# Shaping a minibinder for a bacterial EVE domain

The site on this bacterial EVE domain-containing protein poses a mixed chemical problem. Aliphatic and aromatic side chains lie among lysines, arginines and glutamates, spread over helix and loops. A binder has to cover nonpolar surface while accommodating the charged groups beside it.

The target sequence is: MMQRYWVCNAAQEHVHIVQKKGYTQVNMGPREPLAKMNVGDWILYYSPTIYFEEACESCQQFTGIASVTDTRIYPQGNRQPDHWRRNVEFFECTPHHPSEFIGKVSFLPKDTDWKKILQKPIFEISREDFAIIAQKILIPNQSKVLLY

The starting binder, 67 residues long, is: MSRRERRGRREFEALADQAYEAKRAGDRERYAALIAELARVPLSEETFDSLQDMLTIEDFGAVRRLR

A model of the two together, with the target as the first chain:
Amino acid sequence: MMQRYWVCNAAQEHVHIVQKKGYTQVNMGPREPLAKMNVGDWILYYSPTIYFEEACESCQQFTGIASVTDTRIYPQGNRQPDHWRRNVEFFECTPHHPSEFIGKVSFLPKDTDWKKILQKPIFEISREDFAIIAQKILIPNQSKVLLY
Amino acid sequence: MSRRERRGRREFEALADQAYEAKRAGDRERYAALIAELARVPLSEETFDSLQDMLTIEDFGAVRRLR
Repeated sequence: MMQRYWVCNAAQEHVHIVQKKGYTQVNMGPREPLAKMNVGDWILYYSPTIYFEEACESCQQFTGIASVTDTRIYPQGNRQPDHWRRNVEFFECTPHHPSEFIGKVSFLPKDTDWKKILQKPIFEISREDFAIIAQKILIPNQSKVLLY
Repeated sequence: MSRRERRGRREFEALADQAYEAKRAGDRERYAALIAELARVPLSEETFDSLQDMLTIEDFGAVRRLR
């Protein structure tokens, strides 16, 4: 009925890898967060760093938007049996810093430590908050389709 | 796929198995050495990308950076 909207923390390199393959995986591969999703849910990626294991936050941008396309939650493979995947479709967007949305979305209120909020591996947001961010970061042709 | 690509794929898979074993054993030095060896396997970008499943996303990224 109502779609759910998620913010997922991942290095930009992680986002690029999963974007090429058409799946989502929460950091460290847990199954439980994927099981809470429904087909048609949306995922907004936040990337604190460009690469894994960086000492400082080299990216600090929203870097990806995807929609859940499949009911299956499946293991990556025999070598990584505790890392779980769910298929998604990625949409083209441009990276945007969270400062553009402070005070405009409820999960980034003014005068808050937005870095701590966005450190969560994954958390749910409202449709209104998702729409505000997606409308700005999706390339123009795709923003009309997704906000319907 | 060519004979050279098949050999490179098999070498990568064998090293990935060894890296998995080293990680489980907590052998950090052996693990780091295996990541470096994985980066030196001569593979096309297409073949390398097709092998992502052999490693965690993190380790695949580390190997890509060293290539």

All structures and outcomes here come from a structure prediction model, so real binding may differ.

At the start, the binder's helix 1 faces target Arg79, helix 3 reaches target Lys20, Lys21 and Arg85, and helix 4 lies against target Ile17 and Phe52. Each step makes one or more mutations in the template, meaning the best design so far, and is compared with it.

## 1. What does Gln52→Val do to the complex?

It is predicted to be deleterious. In binder helix 3, Gln52 rests on target Ile17 and hydrogen-bonds to target Tyr23 and Arg85. Valine only packs against target Lys21, and the salt bridge from binder Asp49 to target Lys20 also disappears. The position probably needs a polar tip, and the template keeps glutamine.

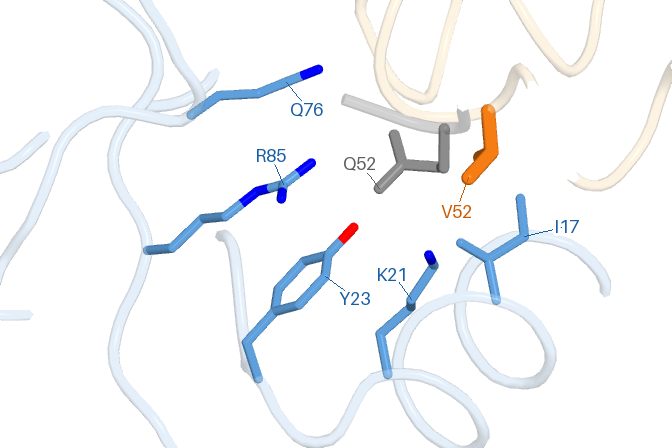
Gln52→Val near target Ile17, Lys21, Tyr23 and Arg85, with the old side chain gray, the new one orange and target residues blue. In every panel, a dashed line is a polar contact in that particular model; the discussion ignores those that don't recur across predictions.

## 2. How do Glu13→Leu, Asp49→Glu and Glu58→Gln fare together?

They come out behind in the prediction and are dropped. Binder Leu13 gains packing on target Arg79, and Gln58 rests on target Phe52 as glutamate does. Binder Glu49, however, loses aspartate's salt bridge to target Lys20 and backbone hydrogen bond to Lys21. That loss may matter, though no mutation is isolated.

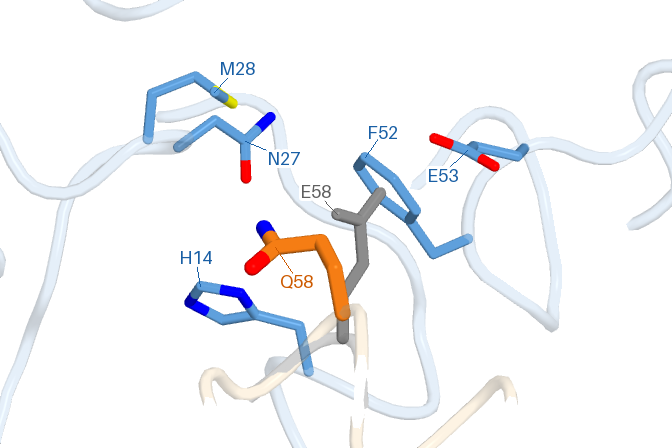
Glu58→Gln beside target His14, Phe52 and Glu53.

## 3. What follows from Asp17→Glu, Thr56→Asn and Ile57→Thr?

The modelled interaction gets much weaker, with no reliable placement of the binder. In the template, which stays, Asp17 pairs with target Arg79, Thr56 touches target His83, and Ile57 nestles among target His14, Ile17, Tyr23, Gln25 and Phe52. A smaller, polar threonine may suit that largely nonpolar patch poorly, but the other mutations could contribute.

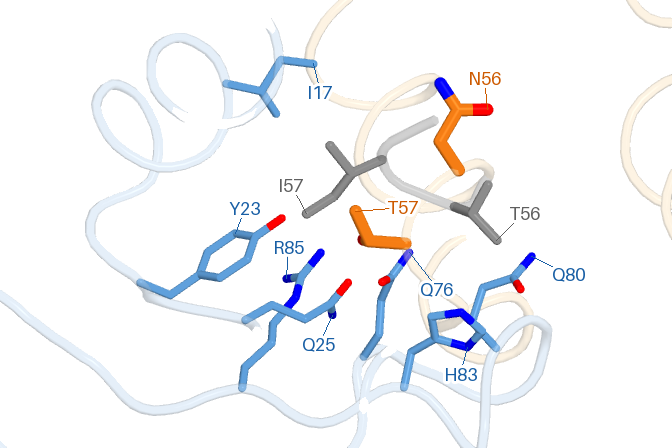
Ile57→Thr and Thr56→Asn, overlaid on the template's pose, near target Ile17, Tyr23, Gln25 and His83.

## 4. Does Ser50→Ile change anything?

It is predicted to be neutral and is not kept. Either side chain at this helix 3 position only grazes target Lys21, so the added bulk apparently finds little to cover. Binder Tyr20 loses its packing on target Arg79 at no evident cost.

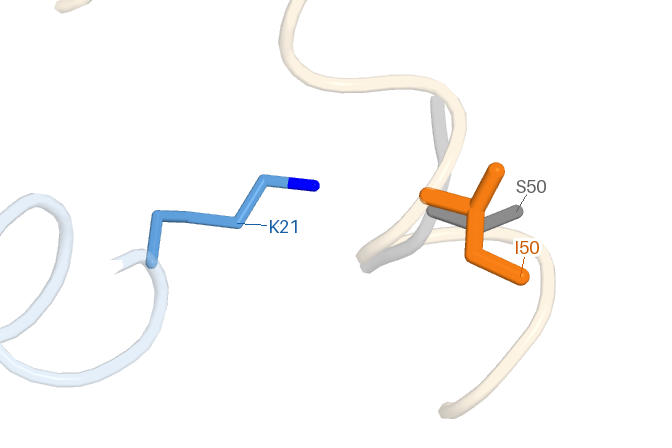
Ser50→Ile beside target Lys21.

## 5. What is the effect of Gly61→Arg?

This mutation is predicted to destabilize the complex severely, leaving the binder's position uncertain. Gly61, in binder helix 4, just brushes target Glu13 and Ile17. Arginine could in principle pair with that glutamate, but is probably too large for the space. Glycine stays.

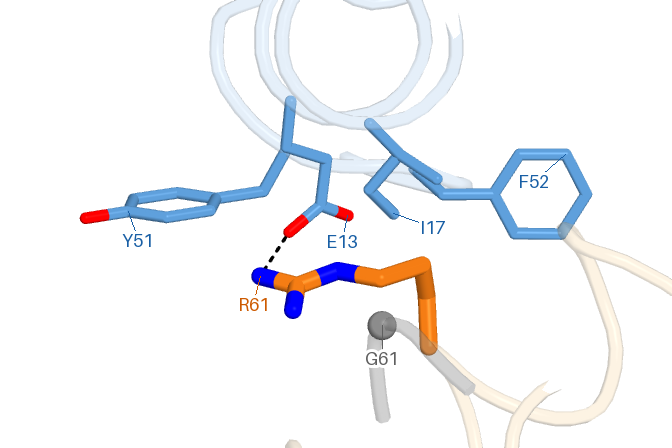
Gly61→Arg near target Glu13, Ile17, Tyr51 and Phe52.

## 6. How does Met54→Gln compare?

The prediction comes out level, so the template stands. At the end of binder helix 3, packing against target Arg79 gives way to a hydrogen bond with it. Elsewhere, binder Gln52 gains contact with target Lys21, while binder Tyr20 and Asp53 lose theirs with target Arg79 and Gln76. These changes may cancel.

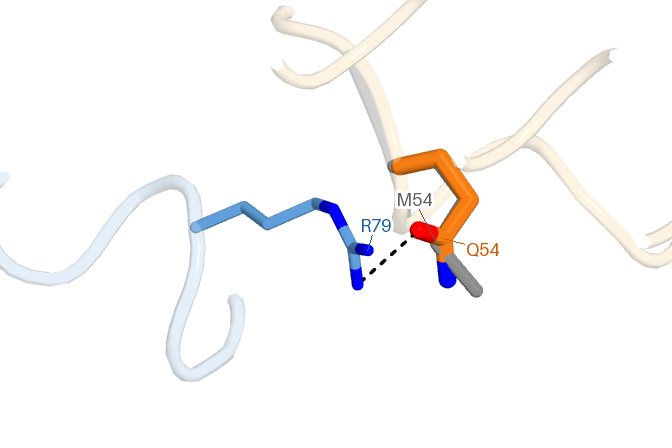
Met54→Gln beside target Arg79.

## 7. What do Met54→Glu and Gly61→Ala do as a pair?

They are predicted to improve binding, and both enter the template. Binder Glu54 replaces packing on target Arg79 with a salt bridge, although binder Tyr20 loosens its contact there. Binder Ala61 settles against target Glu13 and Phe52, its methyl apparently fitting where arginine does not. Either mutation, or both, could supply the gain.

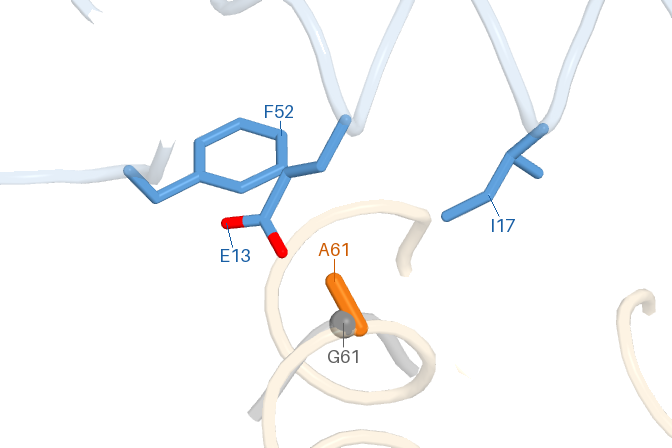
Gly61→Ala near target Glu13, Ile17 and Phe52.

## 8. Does Tyr20→His make a difference?

The modelled interaction is essentially unchanged, and tyrosine stays. In this template, either ring on binder helix 1 only skims target Arg79, so there seems little to gain or lose.

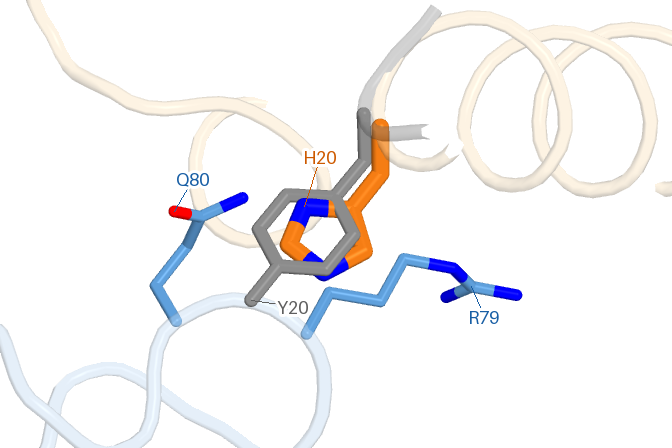
Tyr20→His near target Arg79 and Gln80.

## 9. What happens with Gln52→Glu?

It is predicted to stabilize the complex and is carried forward. Binder Glu52 keeps glutamine's packing on target Ile17 and Lys21 and its hydrogen bond to Tyr23, and now packs on that tyrosine too. The hydrogen bond to target Arg85 becomes a salt bridge, while binder Asp53 gives up its own bridge to that arginine. Adding charge while preserving shape probably explains the gain.

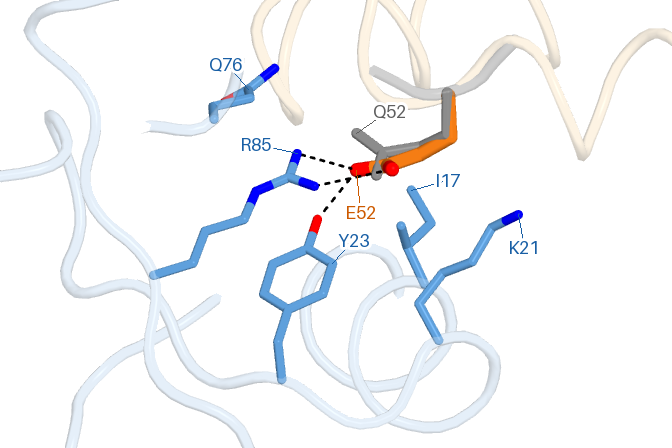
Gln52→Glu among target Ile17, Lys21, Tyr23 and Arg85.

## 10. What does Ala16→Leu bring?

Its predicted effect is neutral, so alanine remains. On binder helix 1, leucine packs against target Arg79, which alanine hardly reaches, and binder Glu54 gains a backbone hydrogen bond to target Gln80. More contacts do not automatically make a better design.

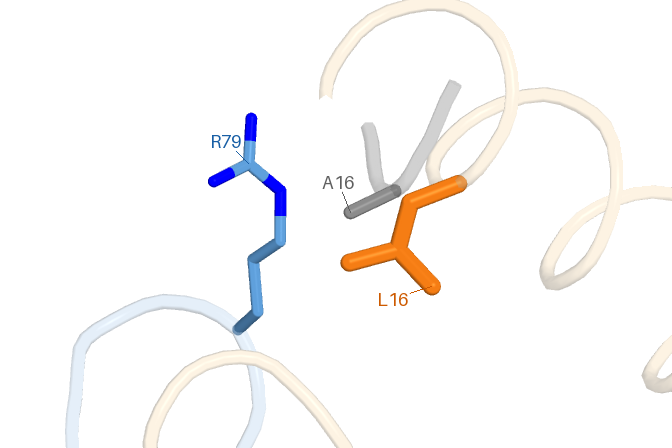
Ala16→Leu beside target Arg79.

## 11. How does the complex respond to Glu13→Ala?

The modelled interaction gets weaker, and the template keeps glutamate. Both residues at this binder helix 1 position make a backbone hydrogen bond with target Arg79, so the contacts do not explain the loss. A negative charge near that arginine may help even without a salt bridge.

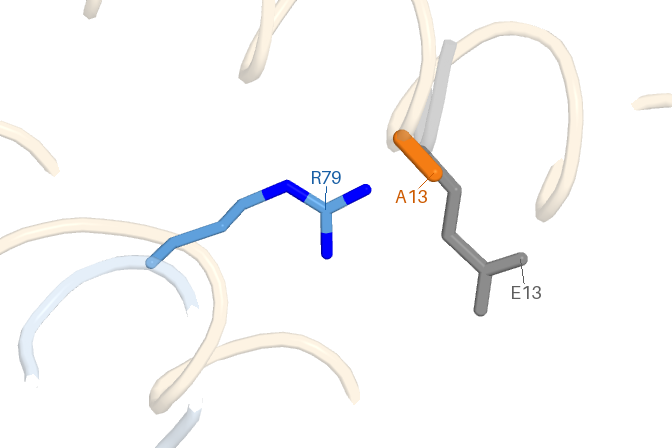
Glu13→Ala beside target Arg79.

## 12. What comes of Leu55→Ile?

It is predicted to impair binding and is set aside. Position 55, in the loop between binder helices 3 and 4, keeps its backbone hydrogen bond to target Gln76. Isoleucine branches closer to the backbone than leucine, but the contacts reveal no cause.

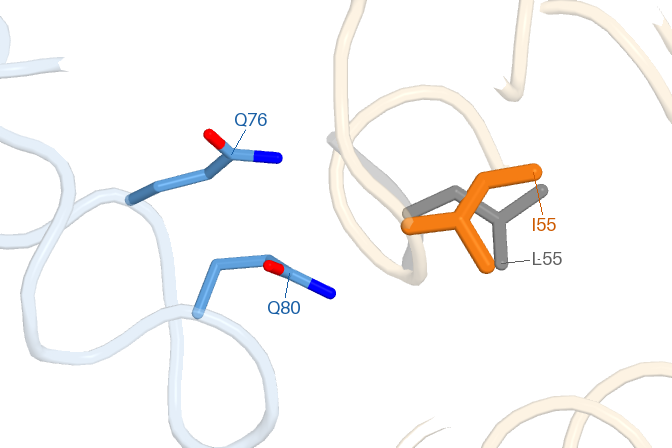
Leu55→Ile near target Gln76 and Gln80.

## 13. Does Gln18→Arg matter?

The prediction shows no real change, and the template stands. Neither residue at this binder helix 1 position makes lasting contact with the target, which probably explains why the added charge is tolerated.

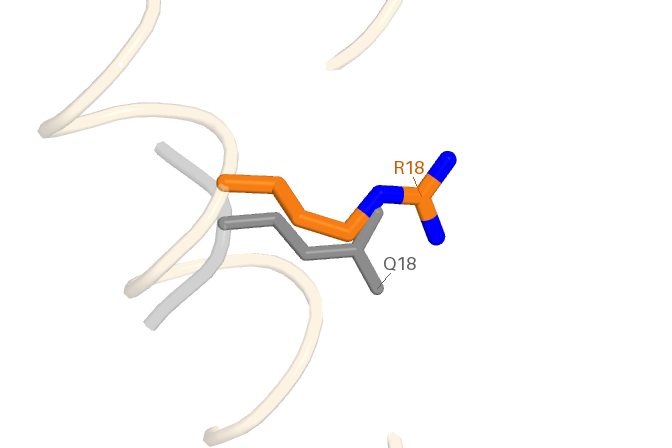
Gln18→Arg, with no target residue close enough to draw.

## 14. How do Asp17→Asn, Glu52→Ala and Asp53→Tyr fare?

Together they are predicted to be strongly deleterious, with no trustworthy binding geometry, and are discarded. In the template, Asp17 and Glu52 form salt bridges with target Arg79 and Arg85, and Asp53 makes a backbone hydrogen bond with target Gln76. Removing so much negative charge facing arginines is a plausible cause, though the individual effects are unknown.

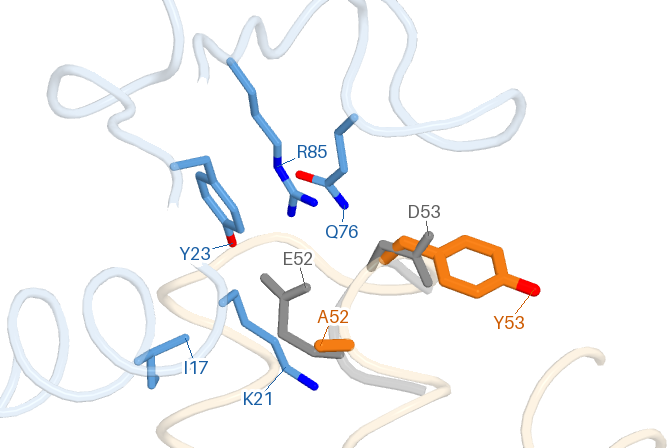
Glu52→Ala and Asp53→Tyr near target Tyr23, Gln76 and Arg85.

## 15. What is the result of Glu54→Asp, Leu55→Thr and Glu58→Ile?

The variant falls far behind in the prediction, with no dependable docking, so the template stays. The mutations shorten the acid paired with target Arg79, make the loop residue at target Gln76 polar, and replace a glutamate lying against target Phe52 and Glu53. Removing like charge beside Glu53 might seem helpful, but any benefit is hidden in this combination.

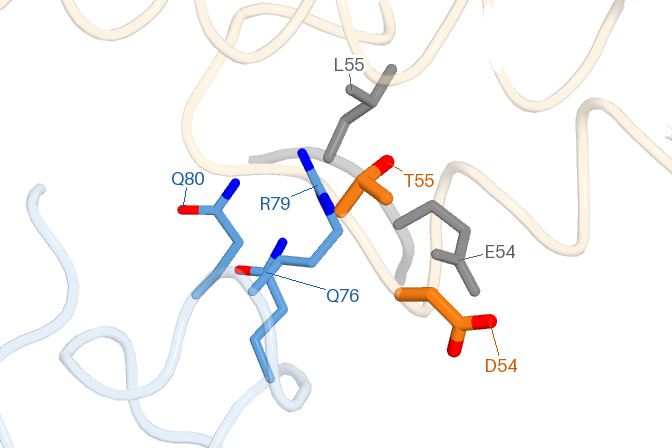
Glu54→Asp and Leu55→Thr near target Gln76, Arg79 and Gln80.

## 16. What do Tyr20→Val, Tyr31→His and Leu55→Ile do together?

They come out ahead in the prediction, and all three join the template. Binder Val20 only brushes target Arg79 and Gln80, whereas tyrosine packs on Arg79 in the preceding template. Position 31, in binder helix 2, has no steady target contact either way, and Ile55 retains the backbone hydrogen bond to target Gln76.

The contacts leave the gain unexplained. Since Leu55→Ile alone is deleterious in step 12, the predicted benefit presumably comes from the other mutations or from the combination.

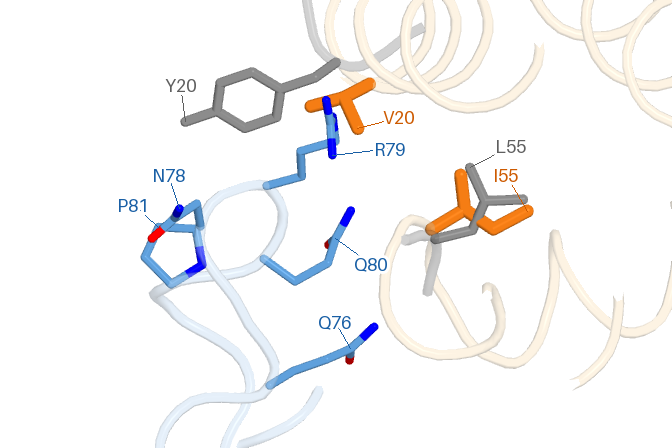
Leu55→Ile and Tyr20→Val near target Gln76, Arg79 and Gln80.

## 17. Where do Glu54→Asp and Ile55→Leu lead?

The pair is predicted to be neutral and is not adopted. Binder Asp54 keeps the salt bridge to target Arg79, adding packing there and a backbone hydrogen bond to target Gln80. Binder Leu55 still bonds to target Gln76, while binder Glu13 trades its backbone hydrogen bond with Arg79 for packing. Either acid seems workable at position 54, so aspartate alone probably does not account for step 15.

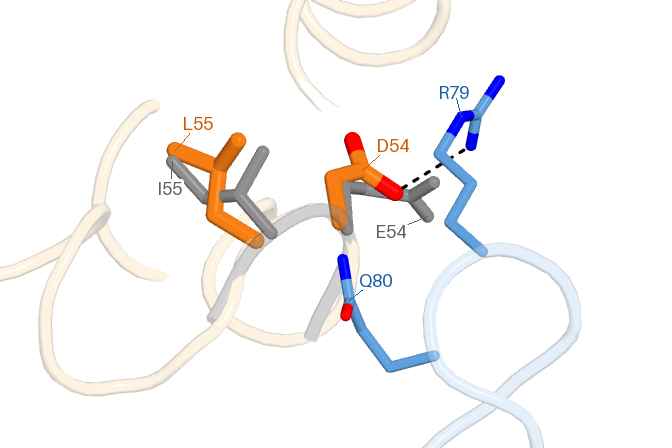
Glu54→Asp and Ile55→Leu near target Arg79 and Gln80.

## 18. What happens with Asp53→Tyr, Glu54→Ser and Glu58→Leu?

They are predicted to impair binding greatly, and the model cannot place the binder with confidence. Serine cannot reproduce binder Glu54's salt bridge to target Arg79, tyrosine adds bulk near target Gln76, and leucine replaces the acid against target Phe52 and Glu53. As in step 14, lost negative charge may be responsible, or the shared Tyr53. The template is unchanged.

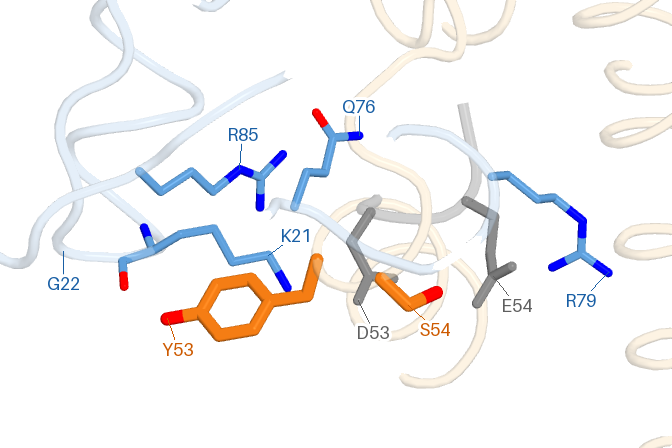
Asp53→Tyr and Glu54→Ser, overlaid on the template's pose, near target Gln76, Arg79 and Arg85.

## 19. How do Glu52→Tyr, Glu54→Asp and Ile57→Leu compare?

The modelled interaction becomes far weaker, without a credible bound arrangement, and none is kept. Binder Asp54 is tolerated in step 17, so suspicion falls on the others. Tyr52 cannot form a salt bridge with target Arg85, and Leu57 changes the shape presented to target Ile17, Tyr23 and Phe52. Their effects cannot be separated.

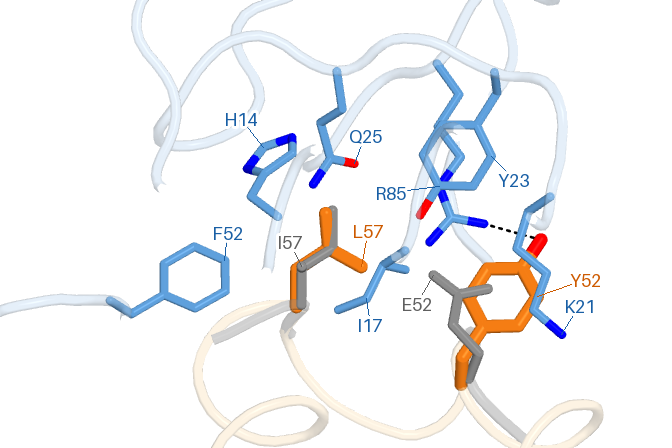
Ile57→Leu and Glu52→Tyr among target Ile17, Tyr23, Phe52 and Arg85.

## What this target wants from a binder

The best design is the template from step 16, carrying Tyr20→Val, Tyr31→His, Gln52→Glu, Met54→Glu, Leu55→Ile and Gly61→Ala. It comes out far ahead of the start in the prediction, with a confidently modelled interface.

Its sequence is: MSRRERRGRREFEALADQAVEAKRAGDRERHAALIAELARVPLSEETFDSLEDEITIEDFAAVRRLR

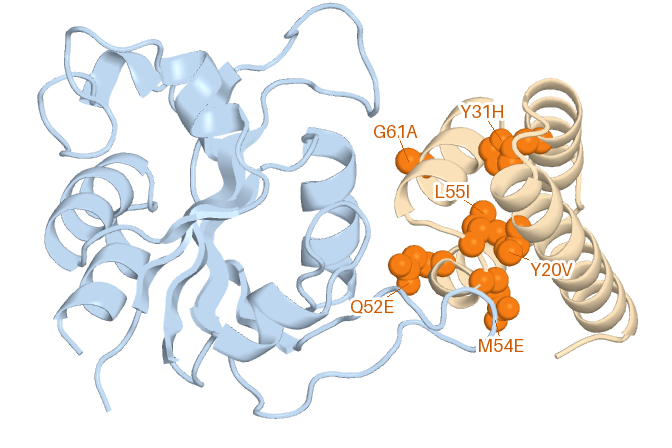
The whole final complex, with the target pale blue, the binder pale orange and side chains that differ from the start as orange spheres.

The predictions favor acidic side chains facing the target's basic residues. The clearest case is binder Glu52, which pairs with target Arg85 and hydrogen-bonds to Tyr23. Binder Asp17 and an acid at 54 engage target Arg79, with binder Glu13 nearby, while binder Asp49 pairs with target Lys20. Binder positions 53 and 55 hold target Gln76 through backbone hydrogen bonds.

On helix 4, the favored design keeps nonpolar Ile57 against target Ile17, Tyr23 and Phe52, Phe60 on target Ile17, and a small alanine at 61. Binder Glu58 also rests on target Phe52, and binder Arg65 pairs with target Glu13. Ile57 is only ever replaced alongside other mutations, so its importance is inferred.

Extra bulk at binder positions 16, 18 and 50 brings no predicted gain. The predictions argue against valine at 52, alanine at 13, a side chain as large as arginine at 61, and removing several interface acids at once.